Scientist: The target is cell division protein ZapA: MEETININVSLGGIAIPLKVNVSDEANIRKIVKALDEQLIIYSRKYTGQNLQTLLSMLLIEQAITLSKLQQEHLFVEEELGGRLEQILSLFDTQV

The starting antibody Fv, numbered sequentially along each chain, is: VH: QVQLQESGPGLVAPSQSLSITCTVSGFSLTNEGVNWVRQPPGKGLEWLGMIGTNGSPSYNSALKSRLSISKDNSKSQVFLKMNSLHTDDTARYYCARLHFLGFDYWGQGTTLTVSS VL: DIVLTQSPASLSASVGETVTITCRASGNIDSYLAWYQQKQGKSPQLLVYYTKYLADGVPSRFSGSGSGTQYSLKINSLQPDDFGSYYCQHILLGLNTFGGGTKLEIK

Folding the sequences together gives this model.
């Protein structure tokens, strides 16, 4: 049984209600704050753009970052598997 | 150049209705929302409501039962209607553009006097 | 609903002085705070948005700060053109509140 609470966060001046686990609240607020700060950076860099455009740019950036991290995760899993096999082989030769 | 200009009746009797028009230029009502703000003589600013780019209005909860905000995108006009006027509704009425996180352009305002 | 309390309600100062106006929110507003200047007989003008960013054309002697429920506008080296009223605003799409205002007068 995981305890949840209702919170409100704001992104780009839009209030968003969320239902979150109590243990995640602080991290979720930190994530949303970081997104909001990046959106402000975008609004100052890309002057004259409306909120919908700036949010779309932020979404694309986050999706690109996620794609890179997913590729790196697959590589780490392959590397770790190879290192475990090497370690196991060391035990076999020592036996 | 972004501009907003309010026009209204000036003087209205109590219990009657008000209609004020905000005419905008230099931007599209499909790209930016418009807000209504009033200021009674010698008093501060009071937000009345807004109309979003999609045509959905929002209102100050204390005044919601008496307010109606609409727009005509093709005429670049936003309309404020207020029913059941009181002498306390005497104020200068402004429209202002919401751009991102600020009201960056305001009209000159139009004065409404509610008096018999 | 959020209530904004500005202080002081009025203030007298001389040209060249530095003044600070405060805005206290009844709850956390996550830095969604703007400041406006209104000269007598004129429309308000945006000075600051998102707590600390200056609107175009606003001199750097204006600065905003704060977080959570406590926010401030600081004006360094007051000029004759700075006298008037100042308003803070909690700004969200579809929900807005202004503070009661601060009148800045020449001493």

All structures and shifts in binding here are computed, not measured.

The first step makes heavy-chain L101→Y with light-chain Y53→H and L93→I. Heavy-chain L101, in CDR-H3, grazes ZapA's G12, G13 and I40. Light-chain Y53 rests against ZapA's I40 and R44, and light-chain L93 pairs backbones with its G13. Would you estimate that this strengthens, weakens or preserves binding?

Colleague: Strengthens, by this estimate, so all three carry forward. The tyrosine packs against ZapA's G12, D36 and I40 and hydrogen-bonds to D36. The histidine adds hydrogen bonds to E37 and R44, and the isoleucine keeps the backbone bond while packing against G13. Polar partners for the charged helix probably help, though no change can be credited alone.

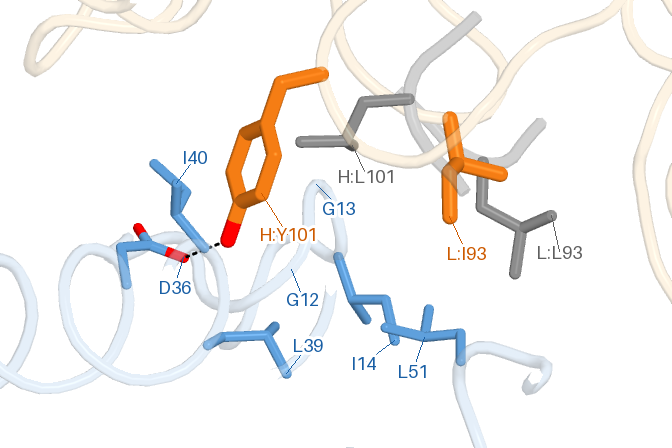
Heavy-chain L101→Y and light-chain L93→I near ZapA's G12, G13, D36 and I40, with old side chains gray, new ones orange and target residues blue. Here and below, any dashes link polar atoms that lie close in one sampled model; the text counts only contacts that most of the models share.

Scientist: Light-chain Y50, in CDR-L2, hydrogen-bonds to ZapA's D36 and touches E37 and I40, while light-chain L92 meets its G13. Is Y50→L with L92→Y predicted to improve on the best design so far?

Colleague: No, it is a large step backward, with no reliable pose. Leucine lacks the ring and hydroxyl that meet the helix, but the bulkier tyrosine could also be responsible.

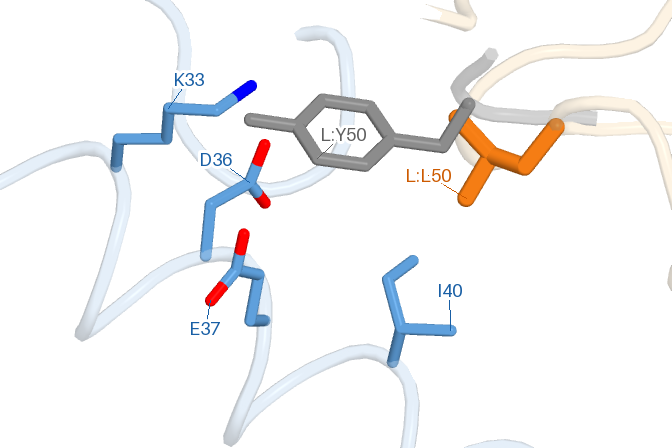
Light-chain Y50→L near ZapA's K33, D36, E37 and I40.

Scientist: Heavy-chain Y101 bonds to ZapA's D36, and light-chain K52 forms a salt bridge with its E37. What do Y101→S and K52→L do to the complex?

Colleague: They weaken it greatly in the prediction, leaving the pose uncertain. Serine is probably too short to replace tyrosine, and leucine cannot pair with a charge.

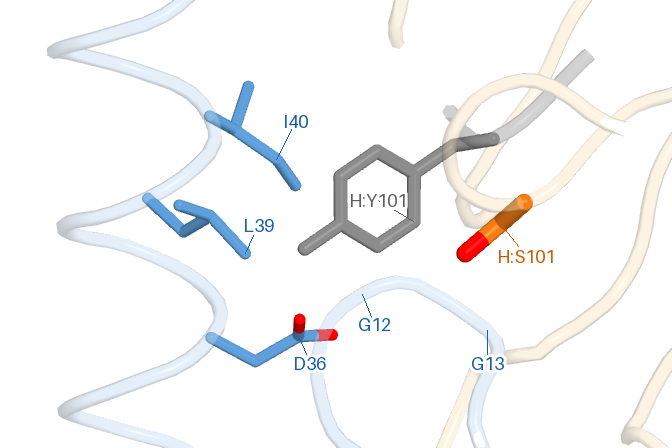
Heavy-chain Y101→S near ZapA's G12, D36 and I40.

Scientist: Say whether heavy-chain Y101→E with light-chain S31→T and I93→P hurts or helps. The old residues hydrogen-bond to ZapA's D36, K33 and G13, respectively.

Colleague: It hurts predicted binding badly, and no dependable pose emerges. Glutamate may repel ZapA's D36, and proline has no backbone NH to donate. The threonine's effect cannot be separated out.

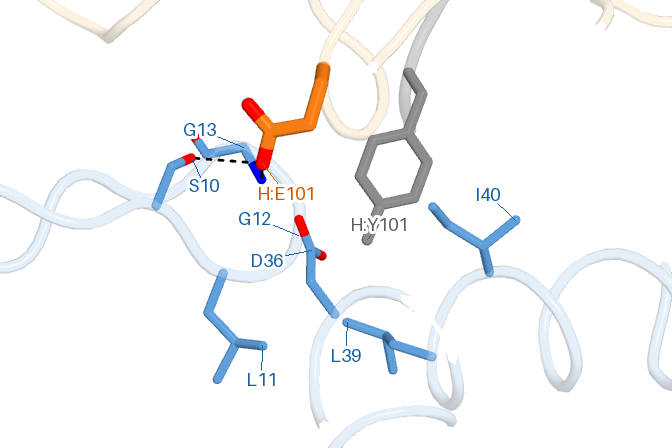
Heavy-chain Y101→E near ZapA's G12, D36 and I40.

Scientist: Heavy-chain N31 hydrogen-bonds to ZapA's N50. Light-chain Y32, in CDR-L1, bonds to ZapA's D36 and the backbone of S10, G12 and G13. What is your estimate for N31→D with Y32→I?

Colleague: Much weaker binding, by this estimate, with the contacts unresolved. Isoleucine's side chain cannot hydrogen-bond, so it plausibly breaks the link between strand and helix. The aspartate may contribute too.

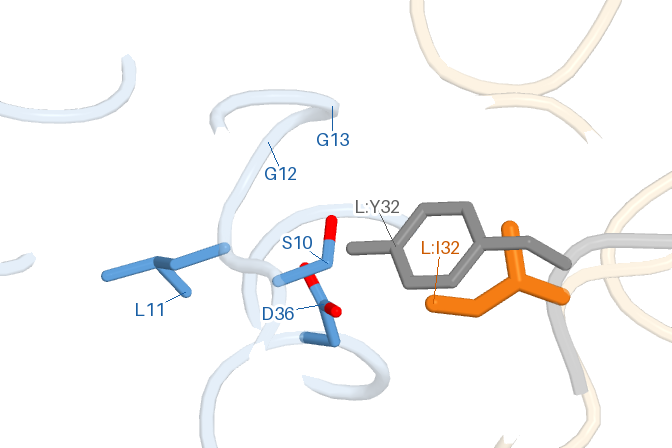
Light-chain Y32→I near ZapA's S10, G12, G13 and D36.

Scientist: Next come heavy-chain N31→S and Y101→W with light-chain Y50→F. The asparagine bonds to ZapA's N50, and both tyrosines to its D36. Is an improvement predicted?

Colleague: No, a large setback, without a trustworthy pose. Both aromatic positions keep rings but lose hydroxyls, suggesting that rings alone do not satisfy ZapA's D36. Tryptophan's bulk or the serine could also explain it.

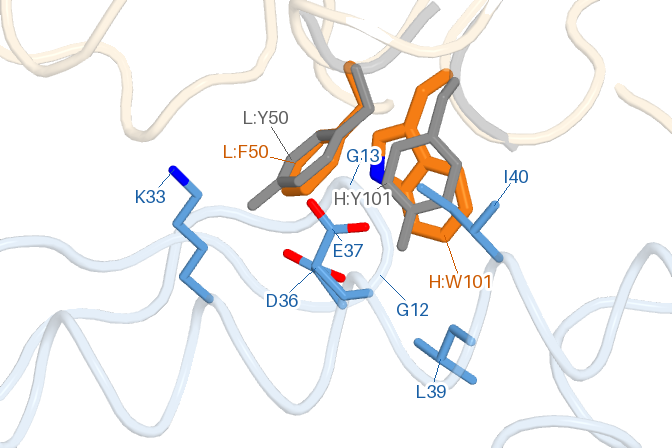
Heavy-chain Y101→W and light-chain Y50→F around ZapA's D36, E37 and I40.

Scientist: What do light-chain S31→F and H53→I do to the complex's strength? The serine hydrogen-bonds to ZapA's K33, and the histidine to its E37 and R44.

Colleague: They sharply weaken the modelled complex, and its placement is uncertain. Putting nonpolar side chains against charged residues is the likely cost.

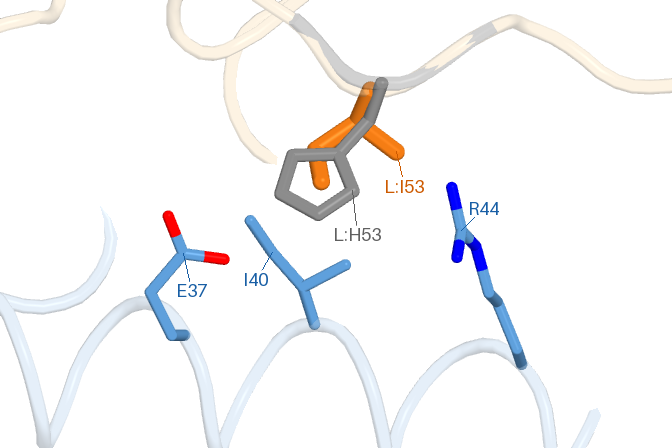
Light-chain H53→I, laid onto the earlier design's pose, near ZapA's E37, I40 and R44.

Scientist: Heavy-chain F100 lies against ZapA's S43, N50, L51 and L54, while light-chain Y32 links its S10 region to D36. Does F100→S with Y32→H hurt or help?

Colleague: It helps predicted binding, and both changes are kept. Histidine retains the hydrogen bonds to ZapA's S10 backbone and D36, which isoleucine cannot offer. The serine only brushes its G12 and L51. With contacts mostly lost, they do not explain the gain.

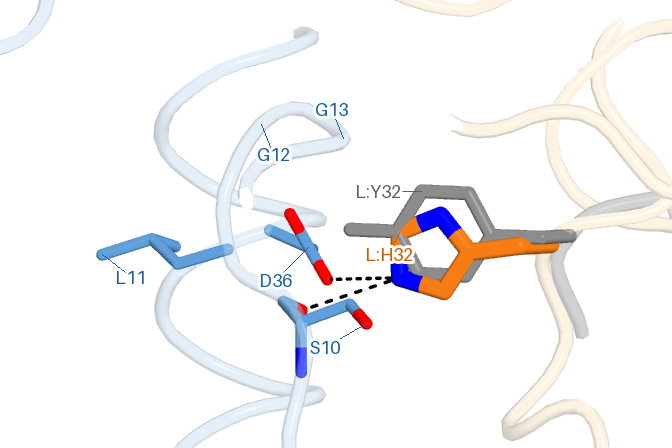
Light-chain Y32→H near ZapA's S10, G12, G13 and D36.

Scientist: Light-chain Y49, in the framework, touches ZapA's I40 and hydrogen-bonds to R44. Light-chain N96 has no lasting contact. Would Y49→F with N96→T strengthen, weaken or preserve binding?

Colleague: Preserve it, by this estimate, so neither is adopted. Phenylalanine still covers ZapA's I40 but loses the R44 bond, which suggests this hydroxyl is dispensable. The threonine makes no steady contact.

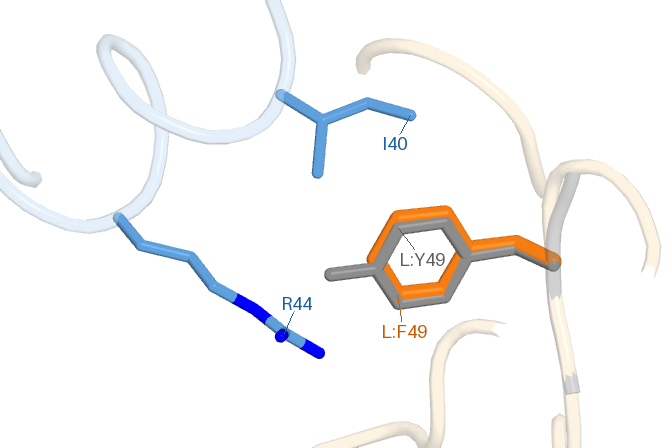
Light-chain Y49→F beside ZapA's I40 and R44.

Scientist: Neither heavy-chain N54, in CDR-H2, nor light-chain L95, in CDR-L3, steadily touches ZapA. Is N54→D with L95→S a predicted improvement?

Colleague: No, roughly equal, and both are set aside. The replacements do not engage ZapA either, which probably explains it.

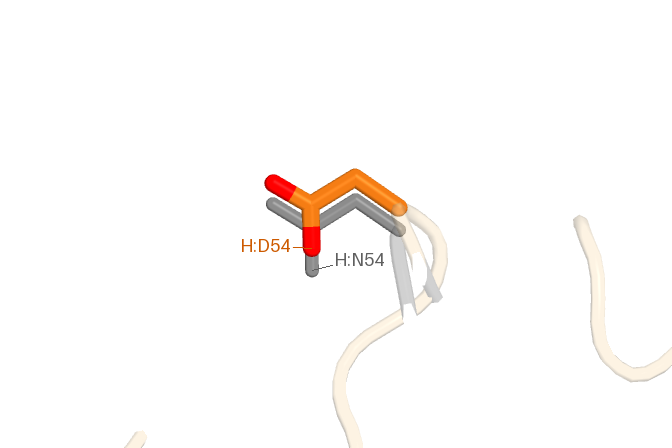
Heavy-chain N54→D, with no ZapA residue close enough to draw.

Scientist: What do heavy-chain T30→L and light-chain S31→D do to binding strength? The threonine has no regular partner, and the serine bonds to ZapA's K33.

Colleague: Nothing notable is predicted, so neither stays. The leucine finds no partner, while the aspartate forms a salt bridge with K33. Trading one polar contact for another may gain little.

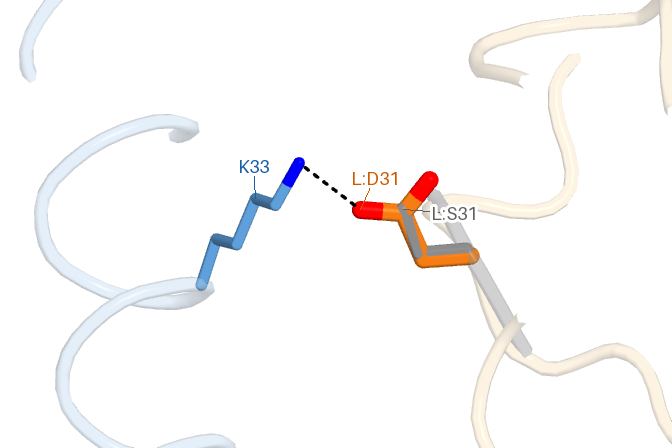
Light-chain S31→D beside ZapA's K33.

Scientist: Say whether heavy-chain T53→D with light-chain Y49→F and I91→V hurts or helps. Only the tyrosine has steady contacts, with ZapA's I40 and R44.

Colleague: Neither, as computed, and the best design so far stands. Phenylalanine rests against both residues without the hydrogen bond, again suggesting the ring suffices. The other two make no lasting contact.

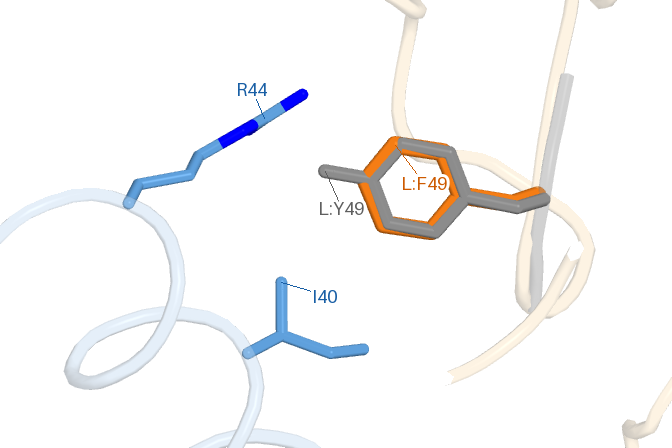
Light-chain Y49→F near ZapA's I40 and R44.

Scientist: What is your estimate for heavy-chain T53→D, in CDR-H2, with heavy-chain L98→G, in CDR-H3? Neither old residue consistently touches ZapA.

Colleague: Stronger binding, by this estimate, and both carry forward. The aspartate just grazes ZapA's N50 and L51, and the glycine has no steady contact. Elsewhere, heavy-chain N31 and S100 gain hydrogen bonds to the backbone of ZapA's G48 and G12, respectively, and heavy-chain H99 meets its L51. Some contacts go, including hydrogen bonds to ZapA's N50 and K33. Since the aspartate brings no gain in the previous combination, glycine may be letting the loop resettle, but that is an inference.

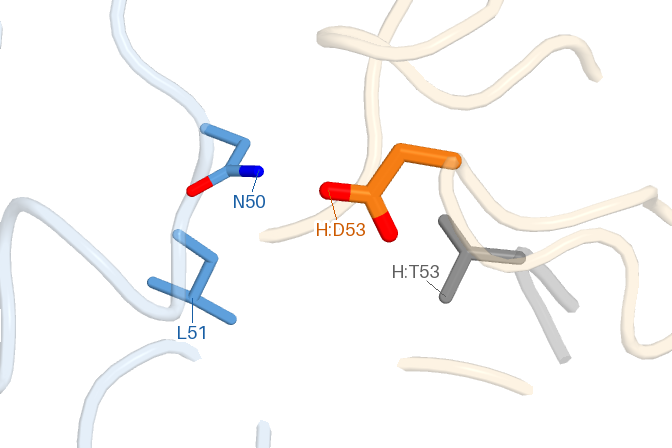
Heavy-chain T53→D near ZapA's N50 and L51.

Scientist: Light-chain S31 now only skims ZapA's K33, and light-chain N96 still lacks a partner. Is S31→D with N96→T predicted to beat the best design so far?

Colleague: No, roughly equal, so neither is kept. The aspartate makes a salt bridge with K33, the threonine stays unengaged, and light-chain H53 loses its packing against ZapA's E37. Gain and loss may cancel.

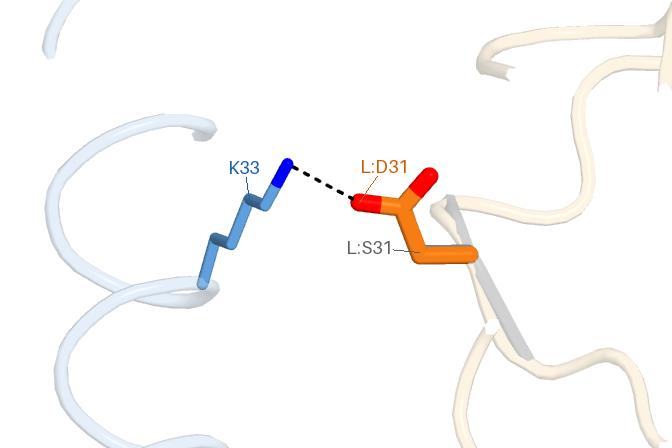
Light-chain S31→D near ZapA's K33.

Scientist: What does heavy-chain N54→D with light-chain S31→D do to the complex? The asparagine has no stable contact, and the serine lightly touches ZapA's K33.

Colleague: Nothing notable in the prediction, and neither is retained. Only the light-chain aspartate engages, again pairing with K33. Stripping water from the charges may offset their attraction.

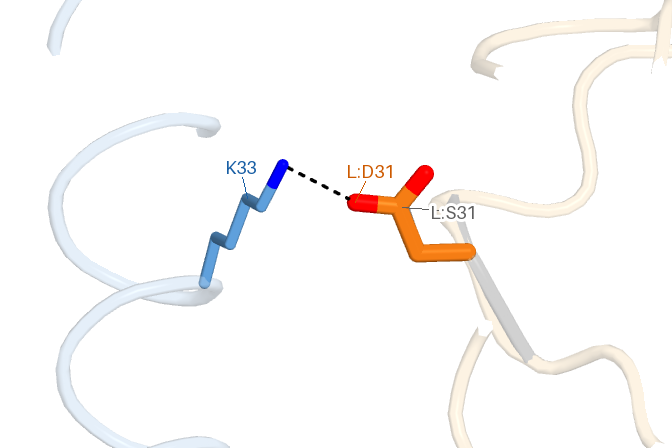
Light-chain S31→D next to ZapA's K33.

Scientist: Which design is best overall?

Colleague: The one with heavy-chain T53→D, L98→G, F100→S and L101→Y, plus light-chain Y32→H, Y53→H and L93→I. It is predicted to bind far better than the start, with moderate confidence in its interface: VH: QVQLQESGPGLVAPSQSLSITCTVSGFSLTNEGVNWVRQPPGKGLEWLGMIGDNGSPSYNSALKSRLSISKDNSKSQVFLKMNSLHTDDTARYYCARGHSYGFDYWGQGTTLTVSS VL: DIVLTQSPASLSASVGETVTITCRASGNIDSHLAWYQQKQGKSPQLLVYYTKHLADGVPSRFSGSGSGTQYSLKINSLQPDDFGSYYCQHILIGLNTFGGGTKLEIK

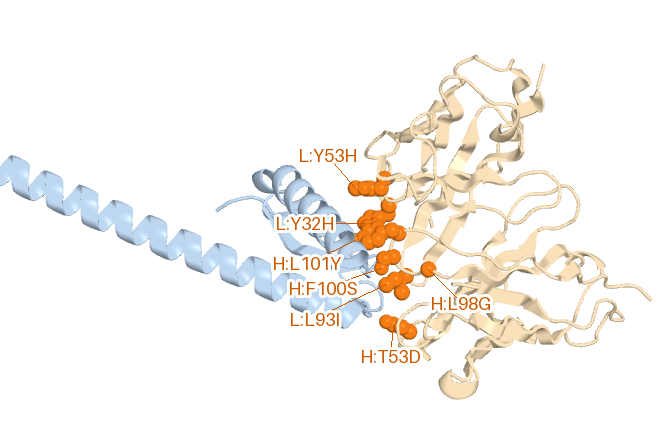
The final complex, with ZapA pale blue, the binder pale orange and side chains that differ from the start as orange spheres.

Scientist: What does ZapA want from a binder?

Colleague: The predictions favor hydrogen-bonding rings around its D36: tyrosines at heavy-chain 101 and light-chain 50, which also cover its I40, and histidine or tyrosine at light-chain 32, reaching its S10 backbone. Light-chain K52 and H53 supply polar partners for ZapA's E37, while light-chain D30 and D56 pair with its R29 and R44. Either tyrosine or phenylalanine serves at light-chain 49.

ZapA's loops are held through their backbone, at G13 by light-chain I93 and at G12 and G48 by heavy-chain S100 and N31. Small residues at heavy-chain 98 and 100 appear in favored combinations.

The predictions disfavor combinations that remove hydrogen-bonding partners from ZapA's D36, put an acid beside it or face its E37 with nonpolar replacements, and an added salt bridge to its K33 shows no clear benefit. Because every step combines changes, each single-position preference remains an inference.